Interviewer: The antibody covers a face of the acetolactate synthase small subunit from Tamilnaduibacter salinus that is mostly strands, with a few loop residues at its edge. Numbering runs sequentially along each chain.
The target's sequence: MTEFGHQHRFHCIMQDEPAAMERLCQVVRVRGFRLEALAMGRDAGRLTLAFTATGQRSPAMLQSQLEKLISVESVTCAPPESARQTA
The starting antibody, heavy and light chains: VH: QVQLVQSGGEVKKPGASVKVSCKASGYTFTDHYISWVRQAPGQGLEWMGWIDPDDGDTNYEQKFQGRVTMTTDTSTGTAYMELRSLTSDDTAVYYCARDLEFYFGGEYTYVLVVWGQGTTVTVSS VL: DIQLTQSPDSLAVSLGERATINCKSSQSLYNKNTLLNELAWYQQKPGQPPKLLIYWAEFRQSGVPDRFSGSGSGTDFTLTISSLQAEDVAVYYCQQYSSSPPTFGGGTKVDIK

Predicted structure:
Amino acid sequence: MTEFGHQHRFHCIMQDEPAAMERLCQVVRVRGFRLEALAMGRDAGRLTLAFTATGQRSPAMLQSQLEKLISVESVTCAPPESARQTA
Amino acid sequence: QVQLVQSGGEVKKPGASVKVSCKASGYTFTDHYISWVRQAPGQGLEWMGWIDPDDGDTNYEQKFQGRVTMTTDTSTGTAYMELRSLTSDDTAVYYCARDLEFYFGGEYTYVLVVWGQGTTVTVSS
Amino acid sequence: DIQLTQSPDSLAVSLGERATINCKSSQSLYNKNTLLNELAWYQQKPGQPPKLLIYWAEFRQSGVPDRFSGSGSGTDFTLTISSLQAEDVAVYYCQQYSSSPPTFGGGTKVDIK
């Protein structure tokens, strides 16, 4: 847990159009999350984003808000670190 | 949709060369790297190199350096891989594959999102 | 070069049961700038090209069923098929893209028991 809450990893597919990235970042900020890291790529005219955000609010709420953006095709949140343990 | 369609299979003798084509469609050809990957019969996957269609820059795996030439024709959206001085060890299925273009992180990613159907090259004496 | 070691080499699993495939890297695949692990998983059915399933160790490519999941960090990674289906019979490859050249694991063949 960081001073800003828990870390959450998101994967987002969105249309590559003007201000799409800026609108996503604005939603993250307005909903009370801090953007910690972001990787962005393109896949045939779509933006594929993986980003880490910290916050005390529900990641499901952030996912729901991002899904409302016209440019966003999909959002998923990676499972907590404990679900990734093997052996 | 997004497709990579490769040229047909070839039978070659040792010492010859082969040039495989890979026709891309459904996306802006110059926005993505094309990698070439081969697979010997019953074996795993081996990365050969990539080409950036935007400027023609290439990066070849060490073992192919000097034997491979990758080129593109942006007017047709086609990538080519030529492998010279063939031996029986070069018998394989050769794939072209298009990457996921990354803008952040500093390293090229080699995430191969779309693959061609493969081109079988058989080298026999 | 970064070496990837997959285990097991082959695996037989009953329909509807869980299949677990491991991939171990000779070096960490964690990117401290992106906070992501640079590992992908591919499925290859006989006579077909590989198909991308997972990238960044844990994110499914579009169109991949949610029974496929990836996990792990650093050097140890896992692909899990939560409920094996008949169409999942294939060879599975992990691939690192943390450094050039990208390298693949030796593959894990999954069959129905």
What does that face offer a binder?

Designer: It offers a mix of charge and small, greasy side chains. The target's Arg9, Phe10 and His11 lie on one strand, Glu36 to Asp43 on another, and Thr48 to Thr52 on a third, with Ala78 in a loop. In the starting design, heavy Arg98 forms a salt bridge with the target's Asp43, and heavy Tyr103 and Phe104 cover its Met40. On the light chain, Leu35 packs on Ala37 and Thr52, Phe59 covers Arg9 to His11, and Glu58 pairs with Arg9 and Arg84. All of this is modelled: every structure and every binding effect we discuss is a computer's prediction, not a laboratory measurement.

Interviewer: Start with heavy L100R/heavy F102P, both in CDR-H3. How is the predicted favourability of binding affected?

Designer: It goes down, by a large margin, so the starting design stays the current lead. Before the swaps, heavy Leu100 packs on the target's Asp43 and Thr48, while heavy Phe102 only grazes Met40 and Gly41. Afterwards the model can't settle on a placement for the antibody, so there are no new contacts to read. Proline's rigidity may disturb the loop, but that is an inference, and the pair can't be separated.

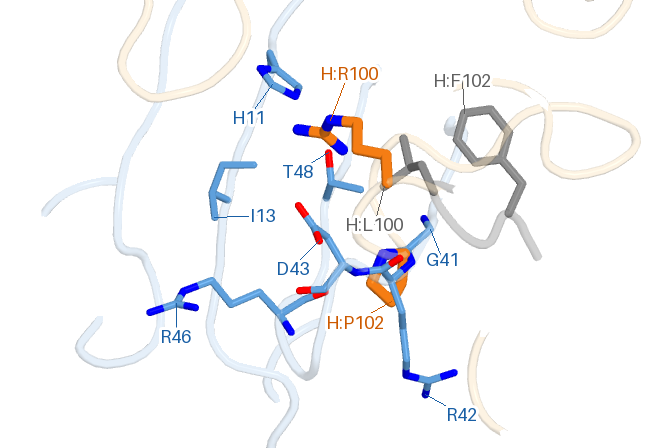
Close-up of heavy L100R and heavy F102P laid onto the earlier design's pose, old side chains gray, new ones orange and target residues blue, including Asp43 and Thr48. Here and below, any dashes link polar atoms that lie close in one sampled model; a bond that most other predictions lack is treated as absent in the text.

Interviewer: Next come heavy D99N/heavy L100Q/light L35R. If they were made, would predicted binding suffer?

Designer: No, it is predicted to improve, and this design becomes the current lead. Light Leu35, in CDR-L1, sat on the target's Ala37 and Thr52. Arg35 instead forms a salt bridge with Glu36, hydrogen-bonds to Gln7 and still packs on Thr52. Heavy Gln100 gives up Leu100's packing for a hydrogen bond to the backbone of Arg42. Heavy residue 99 has no steady contact either way. Some heavy-chain contacts with Ala44 and Arg42 disappear. Arginine's positive charge suits the target's acidic Glu36, which may help, but three swaps arrive together and none can claim the gain.

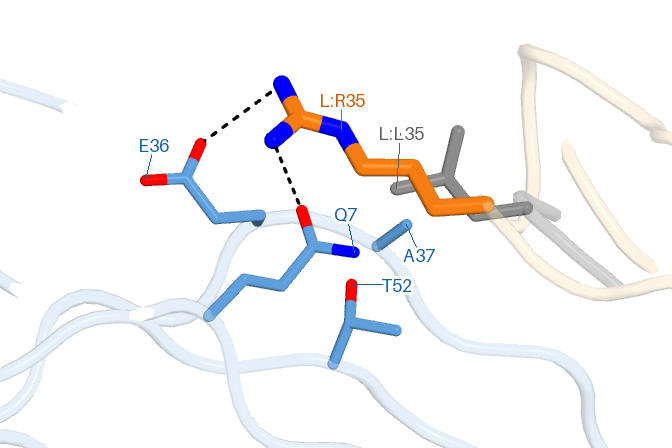
Close-up of light L35R with the target's Gln7, Glu36, Ala37 and Thr52.

Interviewer: What about light R35W/light L36V? Will the target be bound less tightly?

Designer: Yes, less tightly, according to the prediction, so the current lead is kept. Arg35's salt bridge with the target's Glu36 and its hydrogen bond to Gln7 are gone, though Trp35 still packs on both residues, as well as on Ala37 and Thr52. Next to it, Leu36 packs on Arg9 and Ala50, whereas the smaller Val36 only brushes Ala50. Light Thr34 and Trp56 pick up some packing in return. Losing the charge pair may be part of the cost, but the contacts don't show which swap matters more.

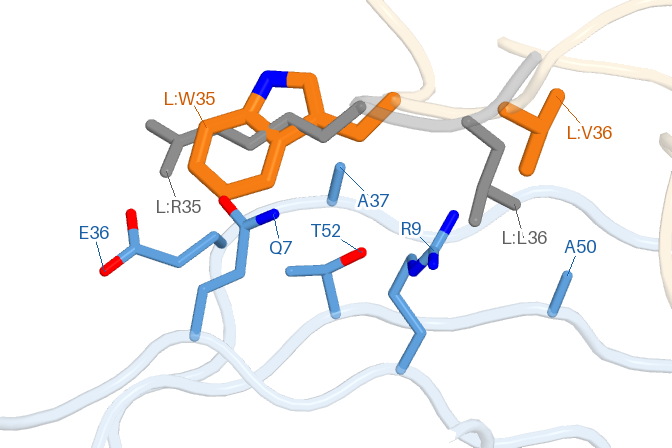
Close-up of light R35W and light L36V with target residues including Gln7, Arg9, Glu36 and Ala50.

Interviewer: Then heavy Y33S/heavy D54E/heavy E107G/light N33Q. What is the net effect on predicted binding?

Designer: A net gain, and the four swaps are carried forward in the new current lead. The contacts don't explain it. Heavy residues 33, 54 and 107, in CDR-H1, CDR-H2 and CDR-H3, have no steady contact with the target before or after. Light residue 33 sits at the margin of the target's Ala37 as asparagine and stays there as glutamine. Any benefit must be indirect, and nothing here shows which swap supplies it.

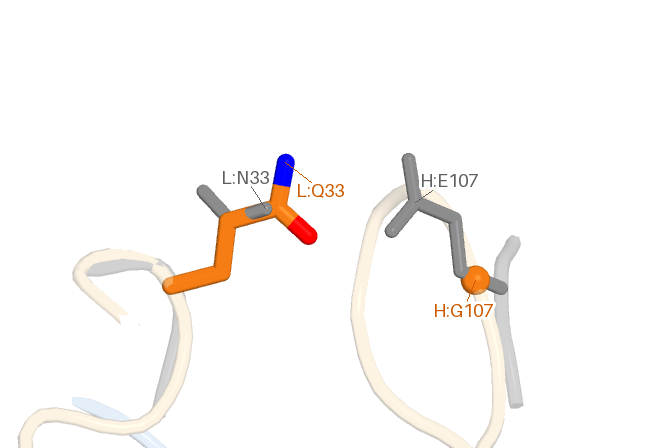
Close-up of light N33Q and heavy E107G, with no target residue near enough to be drawn.

Interviewer: Now heavy R98I/light F59S. Which direction does predicted binding move?

Designer: Sharply downward, and the current lead stands. Heavy Arg98 holds the target's Asp43 through a salt bridge, and light Phe59, in CDR-L2, packs on Arg9, Phe10, His11 and Ala78. With both replaced, the model no longer finds a dependable pose. Isoleucine has no charge to pair with Asp43, which is a plausible reason for the fall. Serine also gives up phenylalanine's bulk, so the two effects remain tangled.

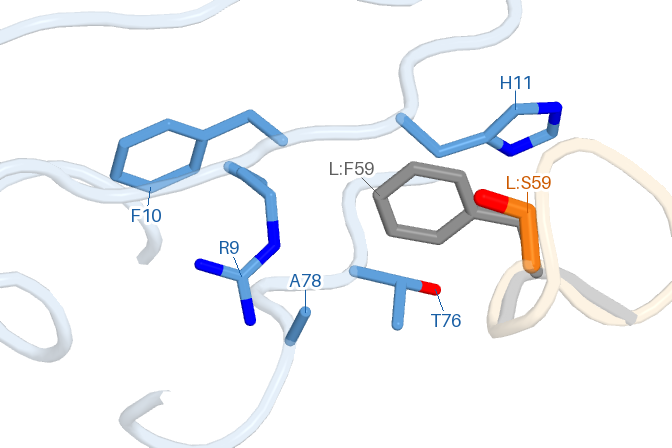
Close-up of light F59S laid onto the earlier design's pose, with the target's Arg9, Phe10, His11, Thr76 and Ala78.

Interviewer: Consider heavy F102Y/light F59L. How does the predicted favourability of binding change?

Designer: It goes down a long way, so this design is set aside. That is hard to see in the contacts. Heavy Phe102 touches the target's Gly41 and Thr48; Tyr102 reaches Ala39, Met40 and Thr48, and adds a hydrogen bond to Thr48. Light Leu59 lets go of Arg9 but keeps Phe10, His11 and Ala78, and gains Ala50. On paper the interface looks well filled. The size of the loss is unexplained, and neither swap can be singled out.

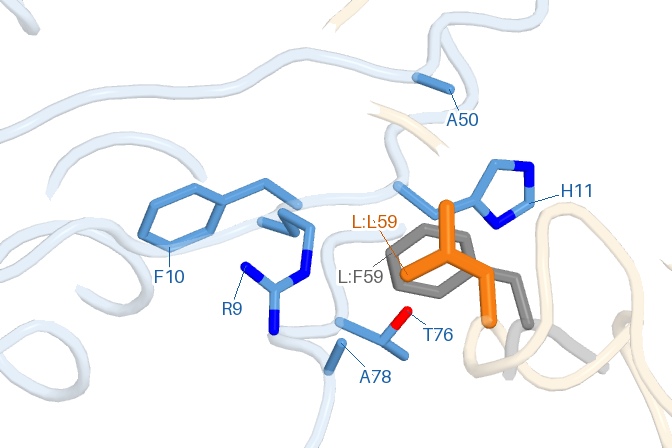
Close-up of light F59L with target residues including Arg9, Phe10, His11 and Ala50.

Interviewer: Light F59A/light R60G trims two neighbours in CDR-L2. Would predicted binding suffer?

Designer: No, it improves in the prediction, and the pair joins the current lead. Yet Ala59 keeps only His11 of the four target residues that Phe59 covered, and Gly60 loses Arg60's faint touch on His11. Around them, light Arg35 adds packing on Ala37, Tyr55 moves from His11 to Thr48, and Trp56 gains His11, while Leu36 leaves Ala50. Those shifts don't clearly account for the gain. It belongs to the pair, not to alanine alone.

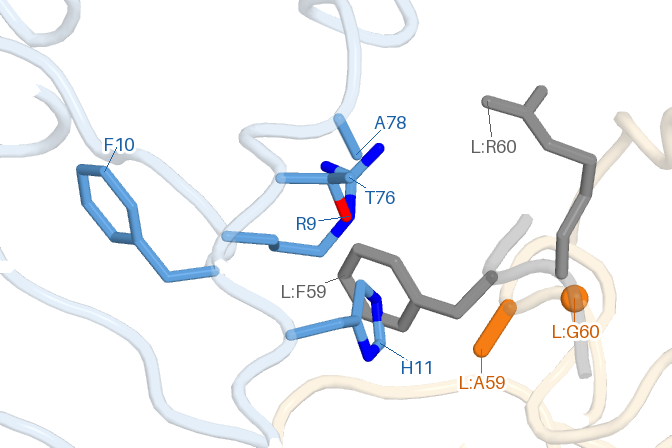
Close-up of light F59A and light R60G with the target's Arg9, Phe10, His11, Thr76 and Ala78.

Interviewer: With heavy H32Y/heavy Y103R, will the target be bound less tightly?

Designer: Yes, far less tightly by prediction, and the current lead is unchanged. In that lead, heavy His32 hydrogen-bonds to the backbone of the target's Arg42, and heavy Tyr103 shares a backbone-to-backbone hydrogen bond with Met40. The variant has no trustworthy pose, so neither contact can be traced. Arginine lacks tyrosine's aromatic ring, which may matter to how the loop sits, but His32 changes too.

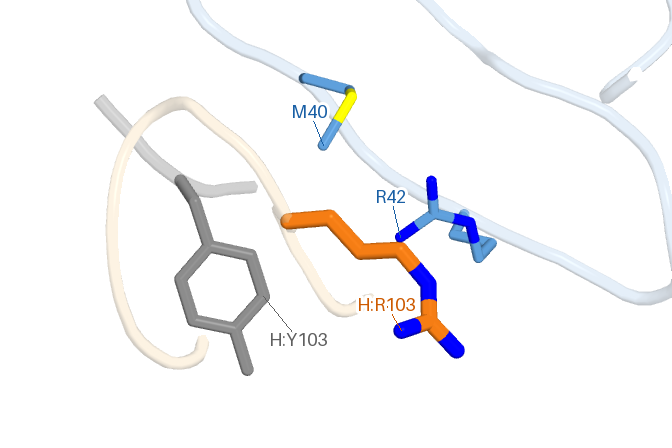
Close-up of heavy Y103R laid onto the earlier design's pose, with the target's Met40 and Arg42.

Interviewer: Light K32S/light A59F/light P102L puts phenylalanine back at 59. What is the net effect on predicted binding?

Designer: No net effect to speak of, so the current lead stays. Phe59 recovers the target's Arg9, Phe10 and Ala78 and keeps His11. Light Leu36 returns to Ala50, and Tyr55 regains its hydrogen bond to His11. Against that, Arg35 loses Ala37, Tyr55 loses Thr48 and Trp56 loses His11. Light residues 32 and 102 make no steady contact in either version. The gains and losses may simply offset each other.

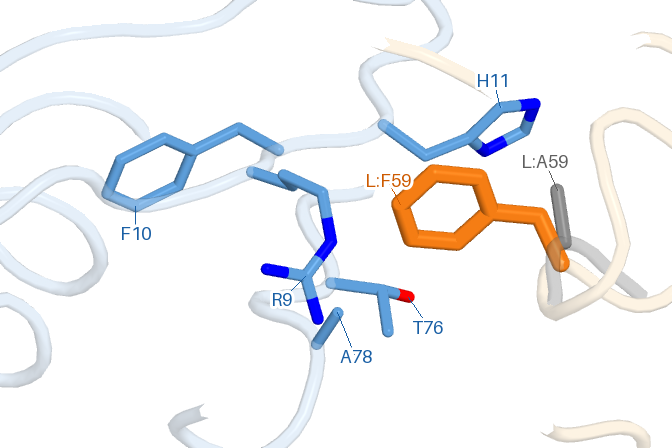
Close-up of light A59F with the target's Arg9, Phe10, His11, Thr76 and Ala78.

Interviewer: The same A59F swap comes with other partners in heavy V113N/light L29V/light A59F. Which way does predicted binding go?

Designer: Downward, so nothing is carried forward. Phe59 again covers the target's Arg9, Phe10, His11 and Ala78, and light Tyr55 regains His11. But light Glu58 loses both its hydrogen bond to His11 and its packing there, and Arg35 leaves Ala37. Heavy Asn113 merely skims Asp43, and light residue 29 stays out of contact. Glu58's lost polar contact may contribute. Phe59 is an unlikely sole culprit, since it also appears in the design that broke even.

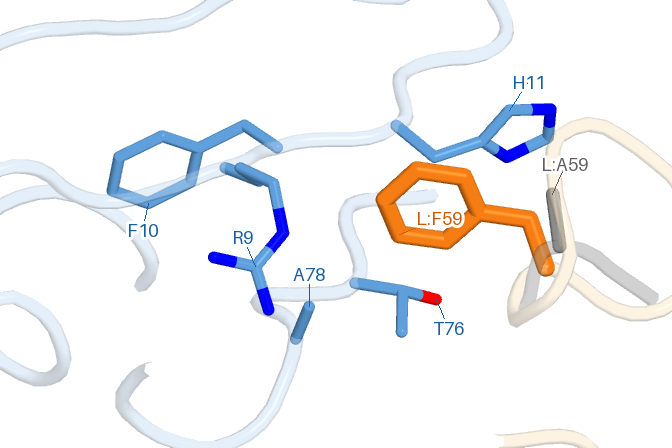
Close-up of light A59F, from the design with heavy V113N and light L29V, with the target's Arg9, Phe10, His11, Thr76 and Ala78.

Interviewer: And light A59F/light Q61Y? How is the predicted favourability of binding affected?

Designer: It goes up, making this the new current lead. Phe59 now packs on the target's Thr76 as well as Arg9, Phe10, His11 and Ala78. Heavy Phe102 gains Ala39 and Met40, and light Leu36 gains Ala50, at the cost of a few contacts from Arg35, Tyr55 and Trp56. Residue 61 never touches the target steadily. Phenylalanine's broad nonpolar surface probably helps fill this patch, but it brings no gain with the other two sets of partners, so the credit stays with the combination.

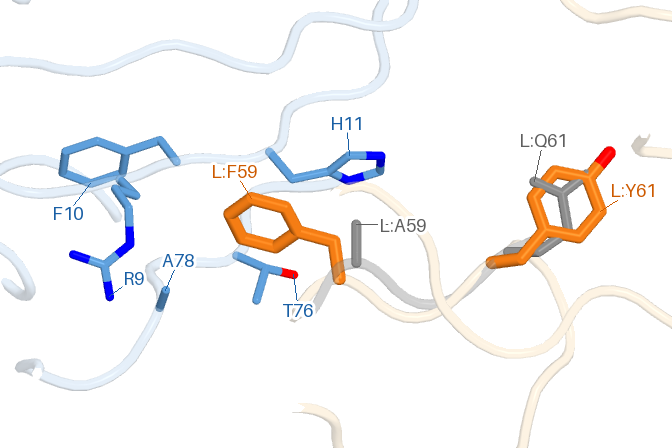
Close-up of light A59F and light Q61Y with the target's Arg9, Phe10, His11, Thr76 and Ala78.

Interviewer: Try heavy F104Y/light K32S/light P102L on that. Would predicted binding suffer?

Designer: No, it is predicted to hold steady, and the current lead is kept. Heavy Phe104, in CDR-H3, packs on the target's Ala39, and Tyr104 does the same. Light residues 32 and 102 are away from the target before and after. Tyrosine keeps the aromatic ring and adds only a hydroxyl, which probably explains why so little changes.

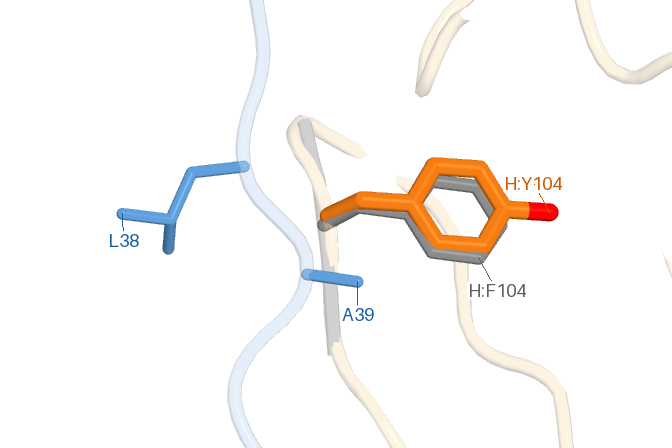
Close-up of heavy F104Y, from the design with light K32S and light P102L, with the target's Leu38 and Ala39.

Interviewer: In heavy D57K/heavy F104Y, the tyrosine is paired with a charge reversal in CDR-H2. Will the target be bound less tightly?

Designer: No, about equally tightly in the prediction, so the current lead remains. Heavy residue 57 has no steady contact as aspartate or as lysine, and a charge with no partner nearby may count for little. Tyr104 again keeps Phe104's packing on the target's Ala39.

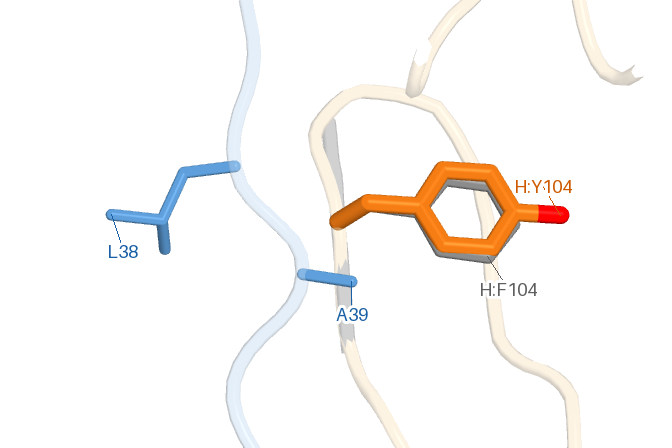
Close-up of heavy F104Y, from the design with heavy D57K, with the target's Leu38 and Ala39.

Interviewer: Heavy R98N/heavy Y103S changes two CDR-H3 positions. What is the net effect on predicted binding?

Designer: A large net loss, and the swaps are dropped. The current lead has heavy Arg98's salt bridge with the target's Asp43 and heavy Tyr103's backbone pairing with Met40. In the variant, the model can't place either residue reliably. Asparagine is polar but uncharged, so it can't replace the salt bridge, which is a likely part of the problem. Serine removes the tyrosine ring at the same time, so the share of each is unknown.

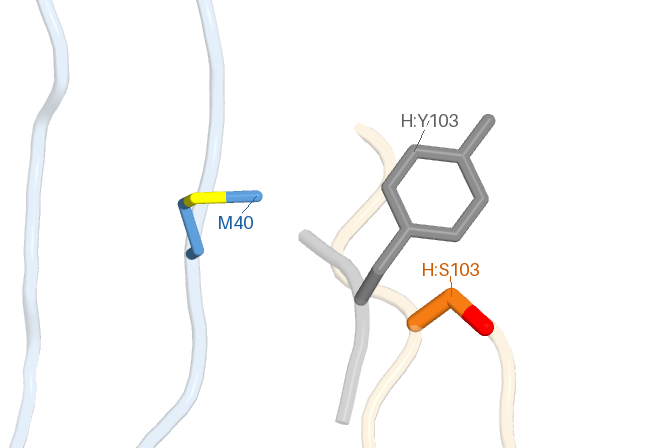
Close-up of heavy Y103S laid onto the earlier design's pose, with the target's Met40.

Interviewer: Then heavy F104Y/light K32S. Which direction does predicted binding move?

Designer: Nowhere; it stays flat, and the current lead holds. Tyr104 keeps the packing on the target's Ala39, and light residue 32 is still out of reach as serine. The retained ring is again the simplest inference.

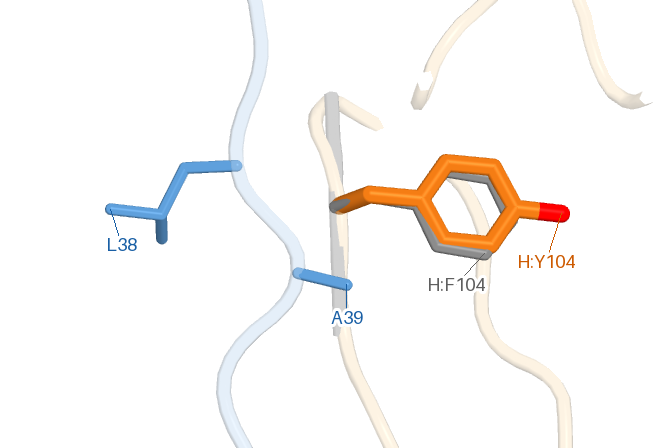
Close-up of heavy F104Y, from the design with light K32S, with the target's Leu38 and Ala39.

Interviewer: Heavy R98Y/light R35K/light Y55L touches both chains. What happens to the predicted favourability of binding?

Designer: It goes down heavily, so the current lead stays. Heavy Tyr98 manages a hydrogen bond to the target's Asp43, but not a salt bridge. Light Lys35 keeps a positive charge, yet loses Gln7, Glu36 and Thr52 and rests only on Ala37. Light Leu55 hardly meets His11, where Tyr55 both packs and hydrogen-bonds. The whole pose shifts, and heavy Gln100 loses its bond to the backbone of Arg42. The missing charge pair at Asp43 may weigh heavily, but three swaps and a moved pose prevent a clean assignment.

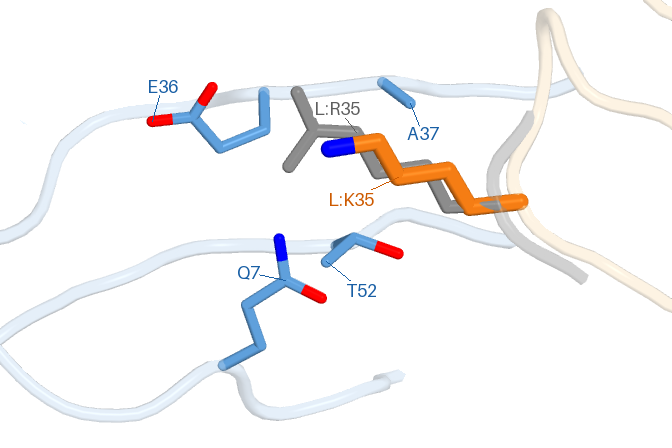
Close-up of light R35K with the target's Gln7, Glu36, Ala37 and Thr52.

Interviewer: Finally for CDR-L1 and CDR-H3 together, heavy Q100L/light Q33N/light T34N/light R35L. Would predicted binding suffer?

Designer: No, it holds about steady, and the current lead is not replaced. Light Leu35 loses the salt bridge with the target's Glu36 and the hydrogen bond to Gln7, but packs on Ala37 and Thr52. Heavy Leu100 trades its hydrogen bond to the backbone of Arg42 for packing on Asp43 and Thr48. Heavy Tyr103 adds packing on Met40, Gly41 and Arg42, while light residues 33 and 34 stay peripheral. Nonpolar packing may compensate for the lost polar contacts, so Arg35 looks useful but not indispensable.

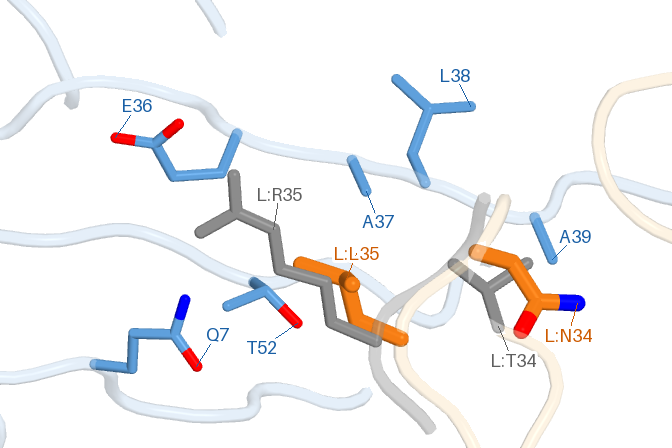
Close-up of light R35L and light T34N with target residues including Gln7, Glu36, Ala37 and Thr52.

Interviewer: Which design is the overall best?

Designer: The one that introduced light A59F/light Q61Y, on top of the earlier swaps carried forward. It is predicted to bind far better than the starting antibody, though whether it really binds is unknown.
The overall best design, heavy and light chains: VH: QVQLVQSGGEVKKPGASVKVSCKASGYTFTDHSISWVRQAPGQGLEWMGWIDPEDGDTNYEQKFQGRVTMTTDTSTGTAYMELRSLTSDDTAVYYCARNQEFYFGGGYTYVLVVWGQGTTVTVSS VL: DIQLTQSPDSLAVSLGERATINCKSSQSLYNKQTRLNELAWYQQKPGQPPKLLIYWAEFGYSGVPDRFSGSGSGTDFTLTISSLQAEDVAVYYCQQYSSSPPTFGGGTKVDIK

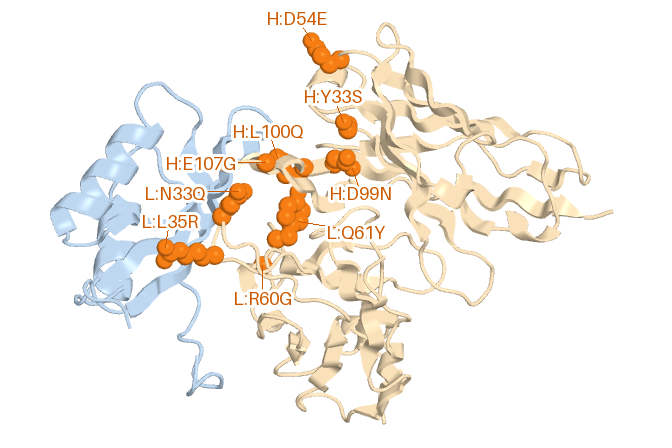
The whole complex, with the target pale blue, the antibody pale orange and the side chains that differ from the start shown as orange spheres.

Interviewer: So what does this target want from a binder?

Designer: The predictions favor a positive charge at heavy 98, facing the target's Asp43. Isoleucine, asparagine and tyrosine there all come with large losses, though always alongside other swaps. They also favor keeping tyrosine at heavy 103, since arginine and serine both appear in failed poses, again with partners. Heavy 104 needs an aromatic ring over Ala39, and phenylalanine or tyrosine serves about equally well. At heavy 102, phenylalanine is the safer choice; proline and tyrosine both accompany large losses.

On the light chain, position 35 can use arginine to reach Glu36 and Gln7, or leucine to pack on Ala37 and Thr52. Tryptophan and lysine fare worse in their combinations. Heavy 100 similarly accepts glutamine or leucine, while arginine appears only in a poor pair. Position 59 depends on its partners: phenylalanine covers the patch from Arg9 to Ala78 in the best design, alanine also appears in an improved one, and serine and leucine appear only in large losses. Light Tyr55 is worth keeping for His11, and light Leu36 for Arg9 and Ala50, though each was changed only in company. Light Glu58, opposite Arg9, and light Trp56, over Ala39 and Ala50, look well matched but were never swapped. Above all, avoid giving up the charge at heavy 98, and don't judge a swap by its contact list alone: some of the predicted gains come from residues that never touch the target.